Biochemist: How does a nanobody grip a surface where a proline and a tryptophan lie among acids, lysines and polar side chains? The target is a DUF2703 domain-containing protein.

Target sequence: MEIELLYTEDCPWYQTVLKYLEEIVKEKKLDIPVKMLKIKSDDDAVKHRFTGSPTARGNGQDIDFAAQEKEIVSMGCRLYLEGDKISNLPSKEMIRRAIESYIQGTSN

Starting nanobody: QVQLQESGGGLVQPGGSLRLSCAASGSISSFILVGWYRQPPGKQREWVATIFDDDSTYYADSVKGRFAISRDNAKNTVYLQMNDLKPEDTAVYYCNAARESSFSWGQGTQVTVSS

Structural biologist: It has to cover the greasy patch while satisfying the polar groups around it. All structures and binding effects here are computed, not measured. Numbering is sequential along each chain, with no antibody scheme.

Initially, the binder's CDR1 and CDR3 surround target Pro12, with CDR3 also reaching Trp13 and the stretch from Lys85 to Asn88. CDR2 lies along the helix bearing Gln15, Thr16 and Lys19, and the framework meets Glu9 and Asp10. Each mutant is built on and compared with the template, our best design so far.

Biochemist: Verdict on binder Phe103 to Pro, in CDR3?

Structural biologist: Predicted to be severely detrimental. The phenylalanine rests against target Asp10, Pro12 and Trp13, while the mutant has no reliable placement. Proline probably loses that coverage and constrains the backbone.

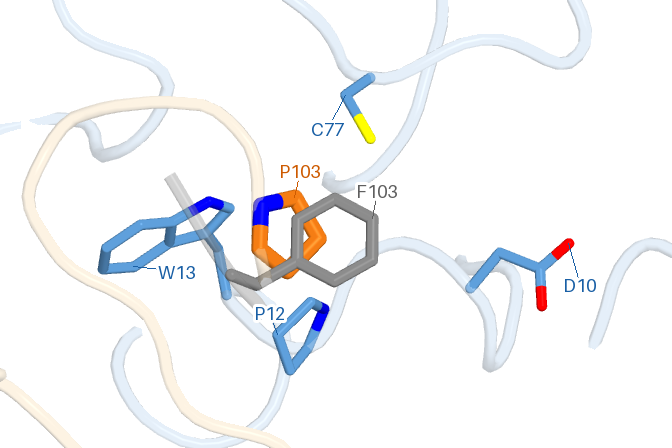
Phe103 to Pro beside Asp10, Pro12, Trp13 and Cys77, with the old side chain gray, the new one orange and target residues blue. Throughout, dashed lines are the polar contacts of just the one model drawn; the text counts only contacts that most of the models share.

Biochemist: Does it bind better with Phe52 to Trp, in CDR2?

Structural biologist: No, the prediction is far worse. Phe52 spans target Gln15, Thr16 and Lys19 on the helix. With tryptophan the docking becomes uncertain, perhaps because the larger ring doesn't fit.

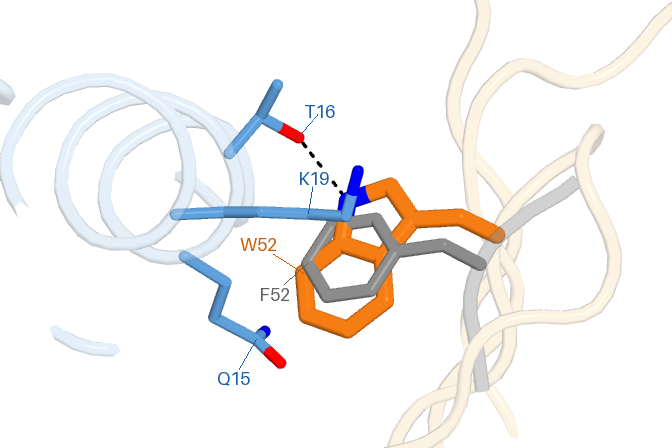
Phe52 to Trp beside target Gln15, Thr16 and Lys19.

Biochemist: Is Leu33 to Gln in CDR1, with Ser101 to Thr in CDR3, an upgrade or a downgrade?

Structural biologist: A predicted upgrade, and the new template. Leu33 simply leans on target Pro12, whereas glutamine hydrogen-bonds to the backbone of Pro12 and Thr16 and to the Thr16 side chain. Position 101 goes from grazing the target to resting on Ser87. Binder Ile32 and Glu100 gain contact with target Leu89, though framework hydrogen bonds to Glu9 and Gln15 go. The amide seems well matched, but this pair can't apportion credit.

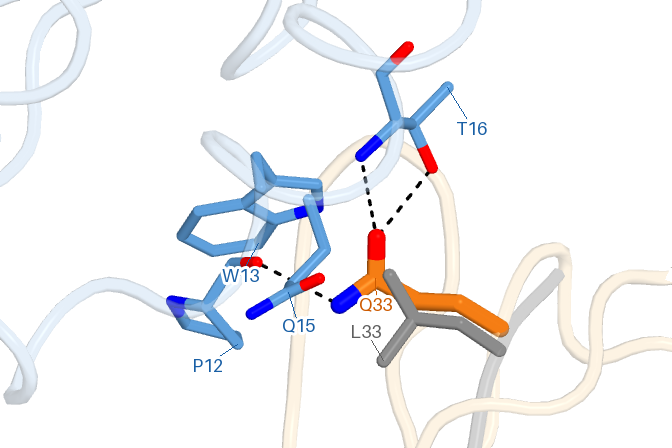
Leu33 to Gln beside target Pro12, Trp13, Gln15 and Thr16.

Biochemist: Suppose I order Phe52 to Ile. Better or worse than the template?

Structural biologist: Far worse; predicted binding drops, and no trustworthy complex emerges. Isoleucine is hydrophobic too, but its branched shape probably can't replace a flat ring across target Gln15, Thr16 and Lys19.

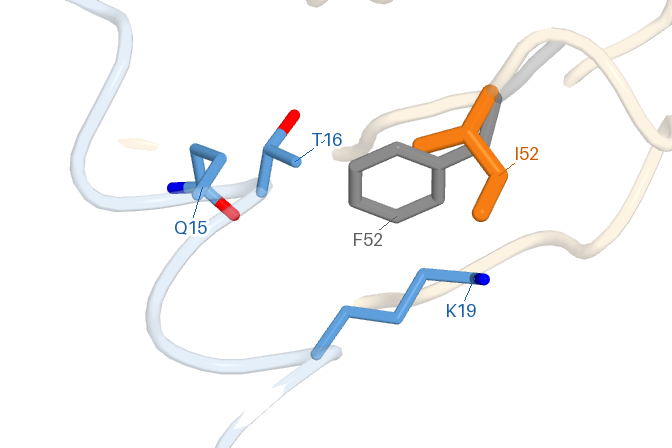
Phe52 to Ile, laid onto the template's pose, beside target Gln15, Thr16 and Lys19.

Biochemist: Is Asp54 to Tyr, with Glu100 to Thr, bad news?

Structural biologist: Yes, modelled binding suffers badly. In the template, CDR2's Asp54 forms a salt bridge with target Lys19, albeit near the like-charged Glu23. CDR3's Glu100 makes backbone hydrogen bonds with target Ser87 and Asn88 and touches Leu89. The mutant can't be placed reliably, and either change could be responsible.

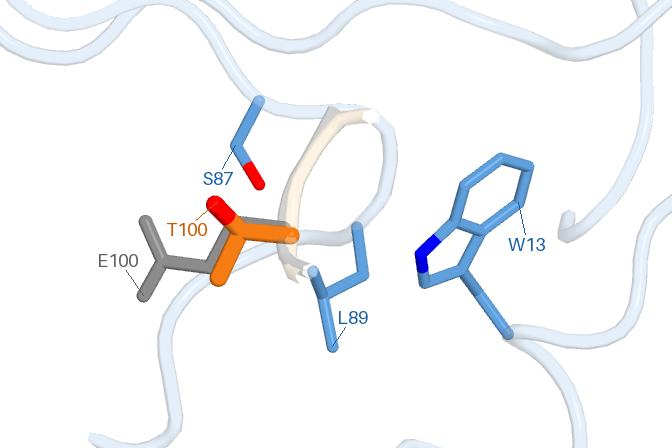
Glu100 to Thr beside target Trp13, Ser87 and Leu89.

Biochemist: Verdict on Thr50 to Asp plus Phe52 to His, both in CDR2?

Structural biologist: Strongly detrimental in the prediction, with no dependable docking. Thr50 only brushes target Gln15, while Phe52 covers the helix. Burying an acid and a more polar ring may be costly, but their effects can't be separated.

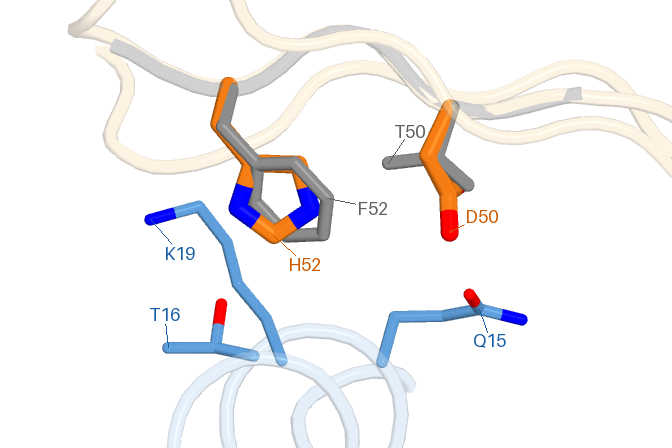
Phe52 to His and Thr50 to Asp, laid onto the template's pose, beside target Gln15, Thr16 and Lys19.

Biochemist: Does it bind better with Phe52 to Ile plus Ser102 to Gly?

Structural biologist: No, far worse by computation, and again the placement is uncertain. Ser102, in CDR3, only skims target Trp13 and Asn88. Isoleucine alone is already damaging, so we learn just that glycine doesn't rescue it.

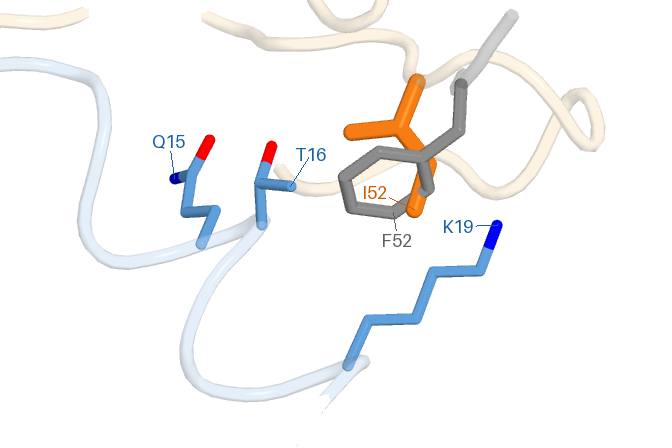
Phe52 to Ile beside target Gln15, Thr16 and Lys19.

Biochemist: Glu100 to Tyr: upgrade or downgrade?

Structural biologist: A large predicted downgrade, with no convincing complex. Glu100 holds target Ser87 and Asn88 through backbone bonds, and a bulky ring beside Leu89 may stop the chains from approaching closely enough.

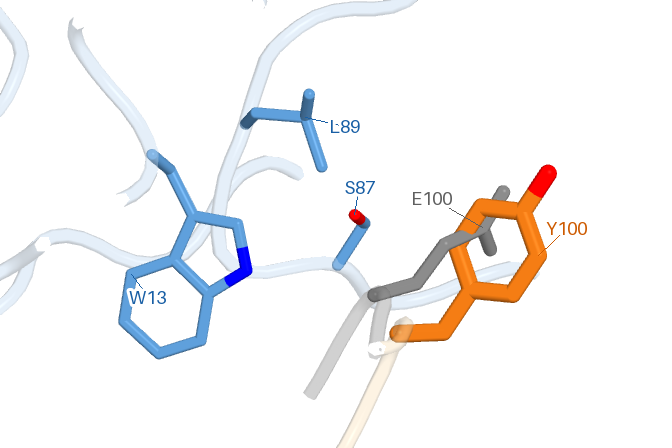
Glu100 to Tyr, laid onto the template's pose, beside target Trp13, Ser87 and Leu89.

Biochemist: If I order Gln33 to Val with Phe103 to Asp, do I get better or worse binding?

Structural biologist: Worse, as modelled. Valine can't make the glutamine's hydrogen bonds and scarcely reaches target Gln15 and Thr16. Asp103 still touches Pro12 and Trp13 but brings negative charge near target Asp10. The framework gains hydrogen bonds to Glu9 and Lys40, while packing against Leu89 and between binder Tyr58 and Lys19 is lost. Either change may contribute.

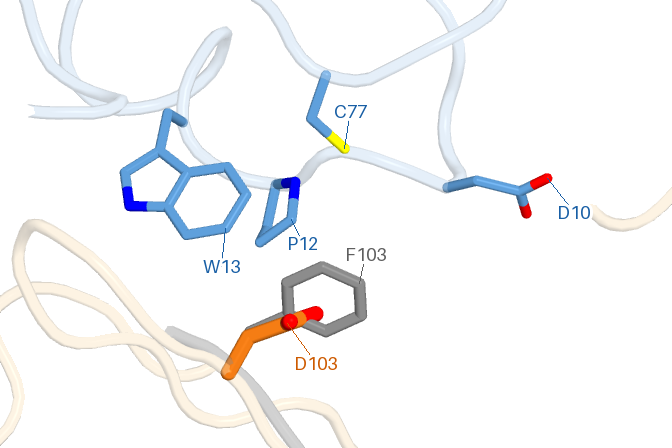
Phe103 to Asp beside target Asp10, Pro12, Trp13 and Cys77.

Biochemist: Is Glu100 to Leu bad news?

Structural biologist: Yes, predicted binding suffers greatly. Leucine might seem a natural neighbour for target Leu89, yet the binder finds no secure position. As with tyrosine, hydrophobic bulk may disturb the backbone pairing at Ser87 and Asn88.

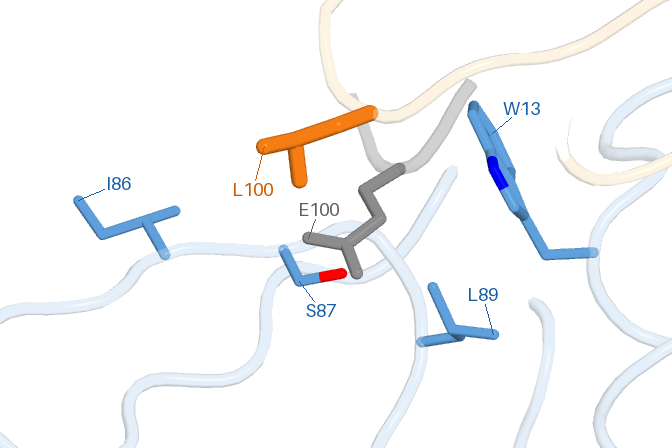
Glu100 to Leu, laid onto the template's pose, beside target Trp13, Ile86, Ser87 and Leu89.

Biochemist: Verdict on Tyr58 to Arg, in CDR2?

Structural biologist: Predicted to be beneficial, so it joins the template. Tyrosine lies against target Lys19. Arginine instead runs along Leu18 and forms a salt bridge with Glu22. A long hydrocarbon stem with a positive tip seems to suit that pairing of grease and acid.

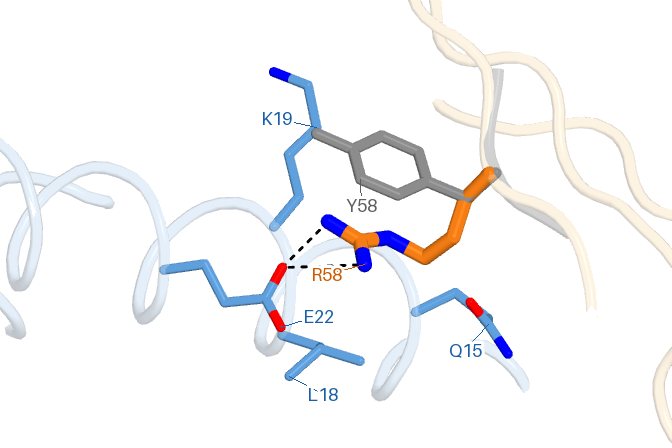
Tyr58 to Arg beside target Gln15, Leu18, Lys19 and Glu22.

Biochemist: Does it bind better with Phe52 to Val?

Structural biologist: No, the prediction is far worse. Valine keeps contact with target Lys19 but loses Gln15 and Thr16. It appears too short to span the helix face.

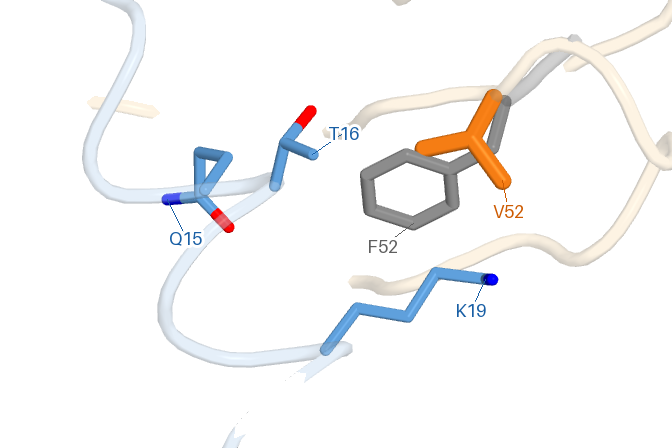
Phe52 to Val beside target Gln15, Thr16 and Lys19.

Biochemist: Arg99 to Ser, in CDR3: upgrade or downgrade?

Structural biologist: Neither; a sideways move in the prediction, so the template stays. Both residues hydrogen-bond to target Trp13 through their backbone, which suggests the side chain matters little.

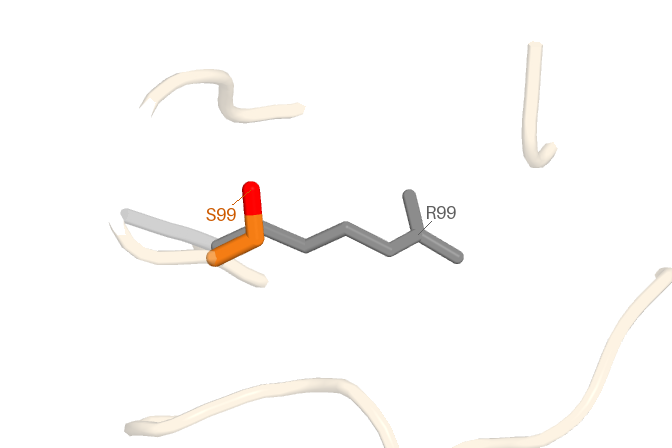
Arg99 to Ser, with no target residue close enough to be drawn.

Biochemist: And if I order Phe52 to Leu, better or worse?

Structural biologist: Worse; expected binding drops, though less than with valine. Leucine reaches target Gln15 and Lys19 but misses Thr16. Binder Trp47 gains a backbone hydrogen bond to Glu9 and Thr50 settles against Gln15, apparently without making up for the ring.

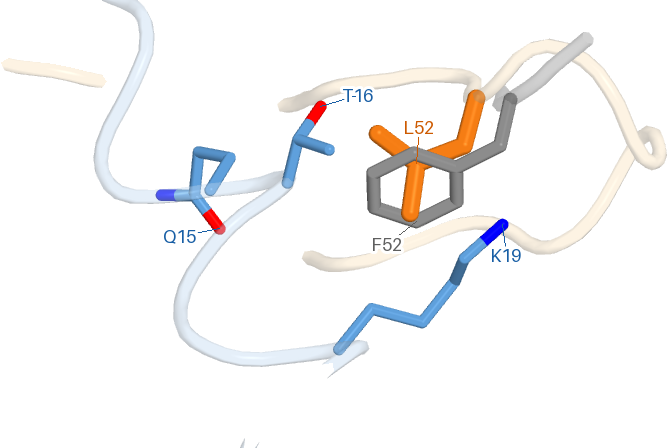
Phe52 to Leu beside target Gln15, Thr16 and Lys19.

Biochemist: Is Arg99 to Glu, with Glu100 to Ser, bad news?

Structural biologist: No, computed binding is about the same, and the template stands. Position 99 keeps its backbone bond to target Trp13. Ser100 gives up the glutamate's salt bridge with Lys85 and its contact with Leu89, yet retains the backbone bonds to Ser87 and Asn88. Those may be what counts, though Glu99 could be compensating.

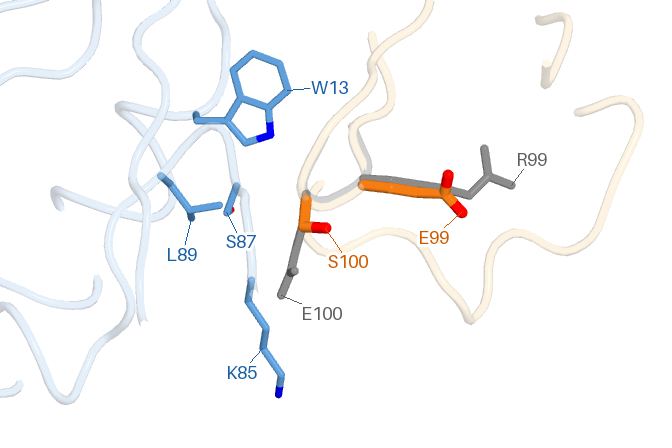
Glu100 to Ser and Arg99 to Glu, with target Trp13, Lys85, Ser87 and Leu89.

Biochemist: Verdict on Phe103 to Gln?

Structural biologist: Beneficial in the prediction, and it becomes the template. Glutamine preserves the contact with target Pro12 and Trp13 and adds a hydrogen bond to the Asp10 backbone, which a phenyl ring can't offer. The framework engages too: Arg45 and Trp47 gain backbone hydrogen bonds to target Lys38 and Glu9, respectively, and Trp105 meets Asp10.

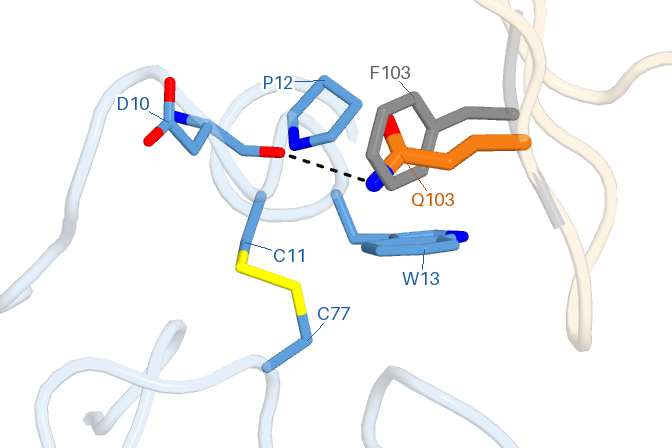
Phe103 to Gln beside target Asp10, Cys11, Pro12, Trp13 and Cys77.

Biochemist: Does it bind better with Thr101 back to Ser?

Structural biologist: No, about the same as modelled, so threonine stays. Either residue only grazes the target around Ile86 to Asn88, although with serine, binder Glu100 loses its bond to Ser87. This suggests Gln33 supplied most of the earlier joint gain.

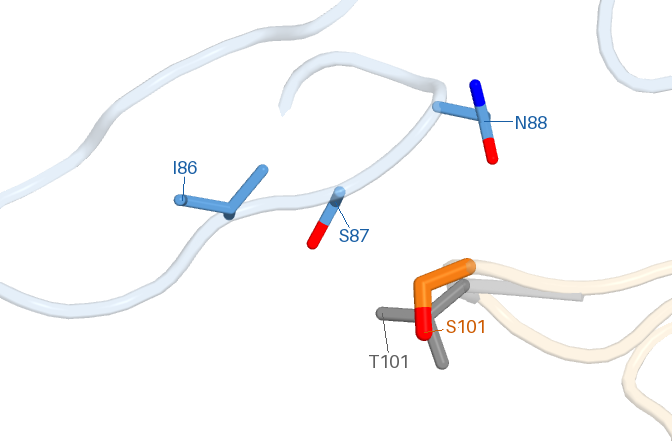
Thr101 to Ser beside target Ile86, Ser87 and Asn88.

Biochemist: Gln103 to Trp: upgrade or downgrade?

Structural biologist: A predicted downgrade. Tryptophan still covers target Pro12 and Trp13, but the Asp10 backbone bond disappears, along with the framework contacts that came with glutamine. A slim amide seems to fit better than a large ring.

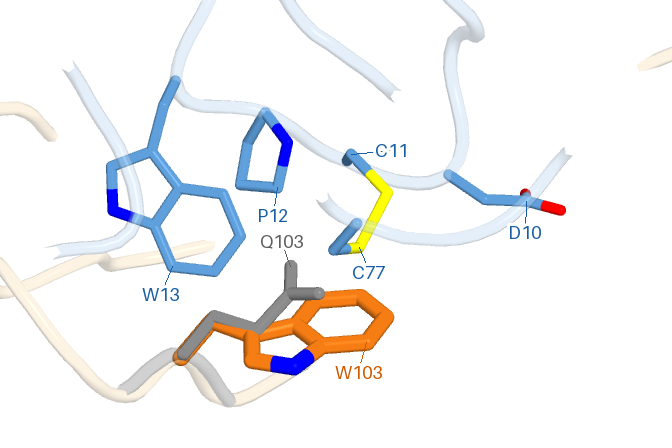
Gln103 to Trp beside target Asp10, Cys11, Pro12, Trp13 and Cys77.

Biochemist: Which design comes out best overall?

Structural biologist: The one carrying Leu33 to Gln, Tyr58 to Arg, Ser101 to Thr and Phe103 to Gln. It is predicted to bind far better than the start, with a confidently modelled interface.

Final nanobody: QVQLQESGGGLVQPGGSLRLSCAASGSISSFIQVGWYRQPPGKQREWVATIFDDDSTRYADSVKGRFAISRDNAKNTVYLQMNDLKPEDTAVYYCNAARETSQSWGQGTQVTVSS

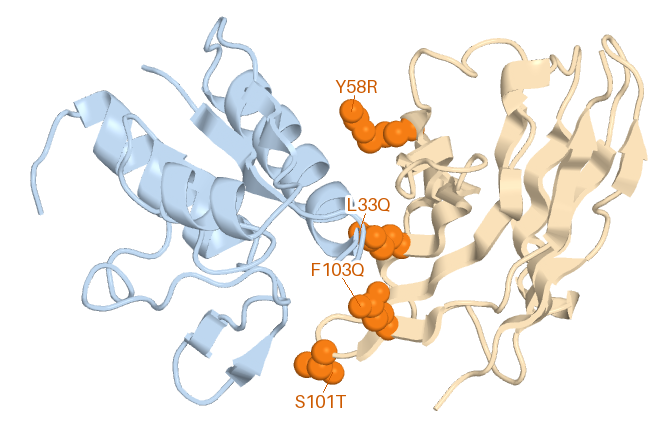
The whole final complex, with the target pale blue, the binder pale orange and side chains that differ from the start as orange spheres.

Biochemist: So what does this target want from a binder?

Structural biologist: The predictions favor phenylalanine at binder position 52, across target Gln15, Thr16 and Lys19; every replacement tried fares worse. They favor glutamines at 33 and 103, where amides can reach the target backbone around Pro12, and arginine at 58 for Leu18 and Glu22. Asp54 pairs with target Lys19, though its contribution is never isolated.

In CDR3, they favor preserving the backbone bonds from 99 to target Trp13 and from 100 to Ser87 and Asn88. Position 99 tolerates varied side chains, and 101 takes serine or threonine. Position 100 suits glutamate, or serine when Glu99 accompanies it. They argue against tyrosine or leucine at 100, proline or tryptophan at 103, and trading away the phenyl ring at 52.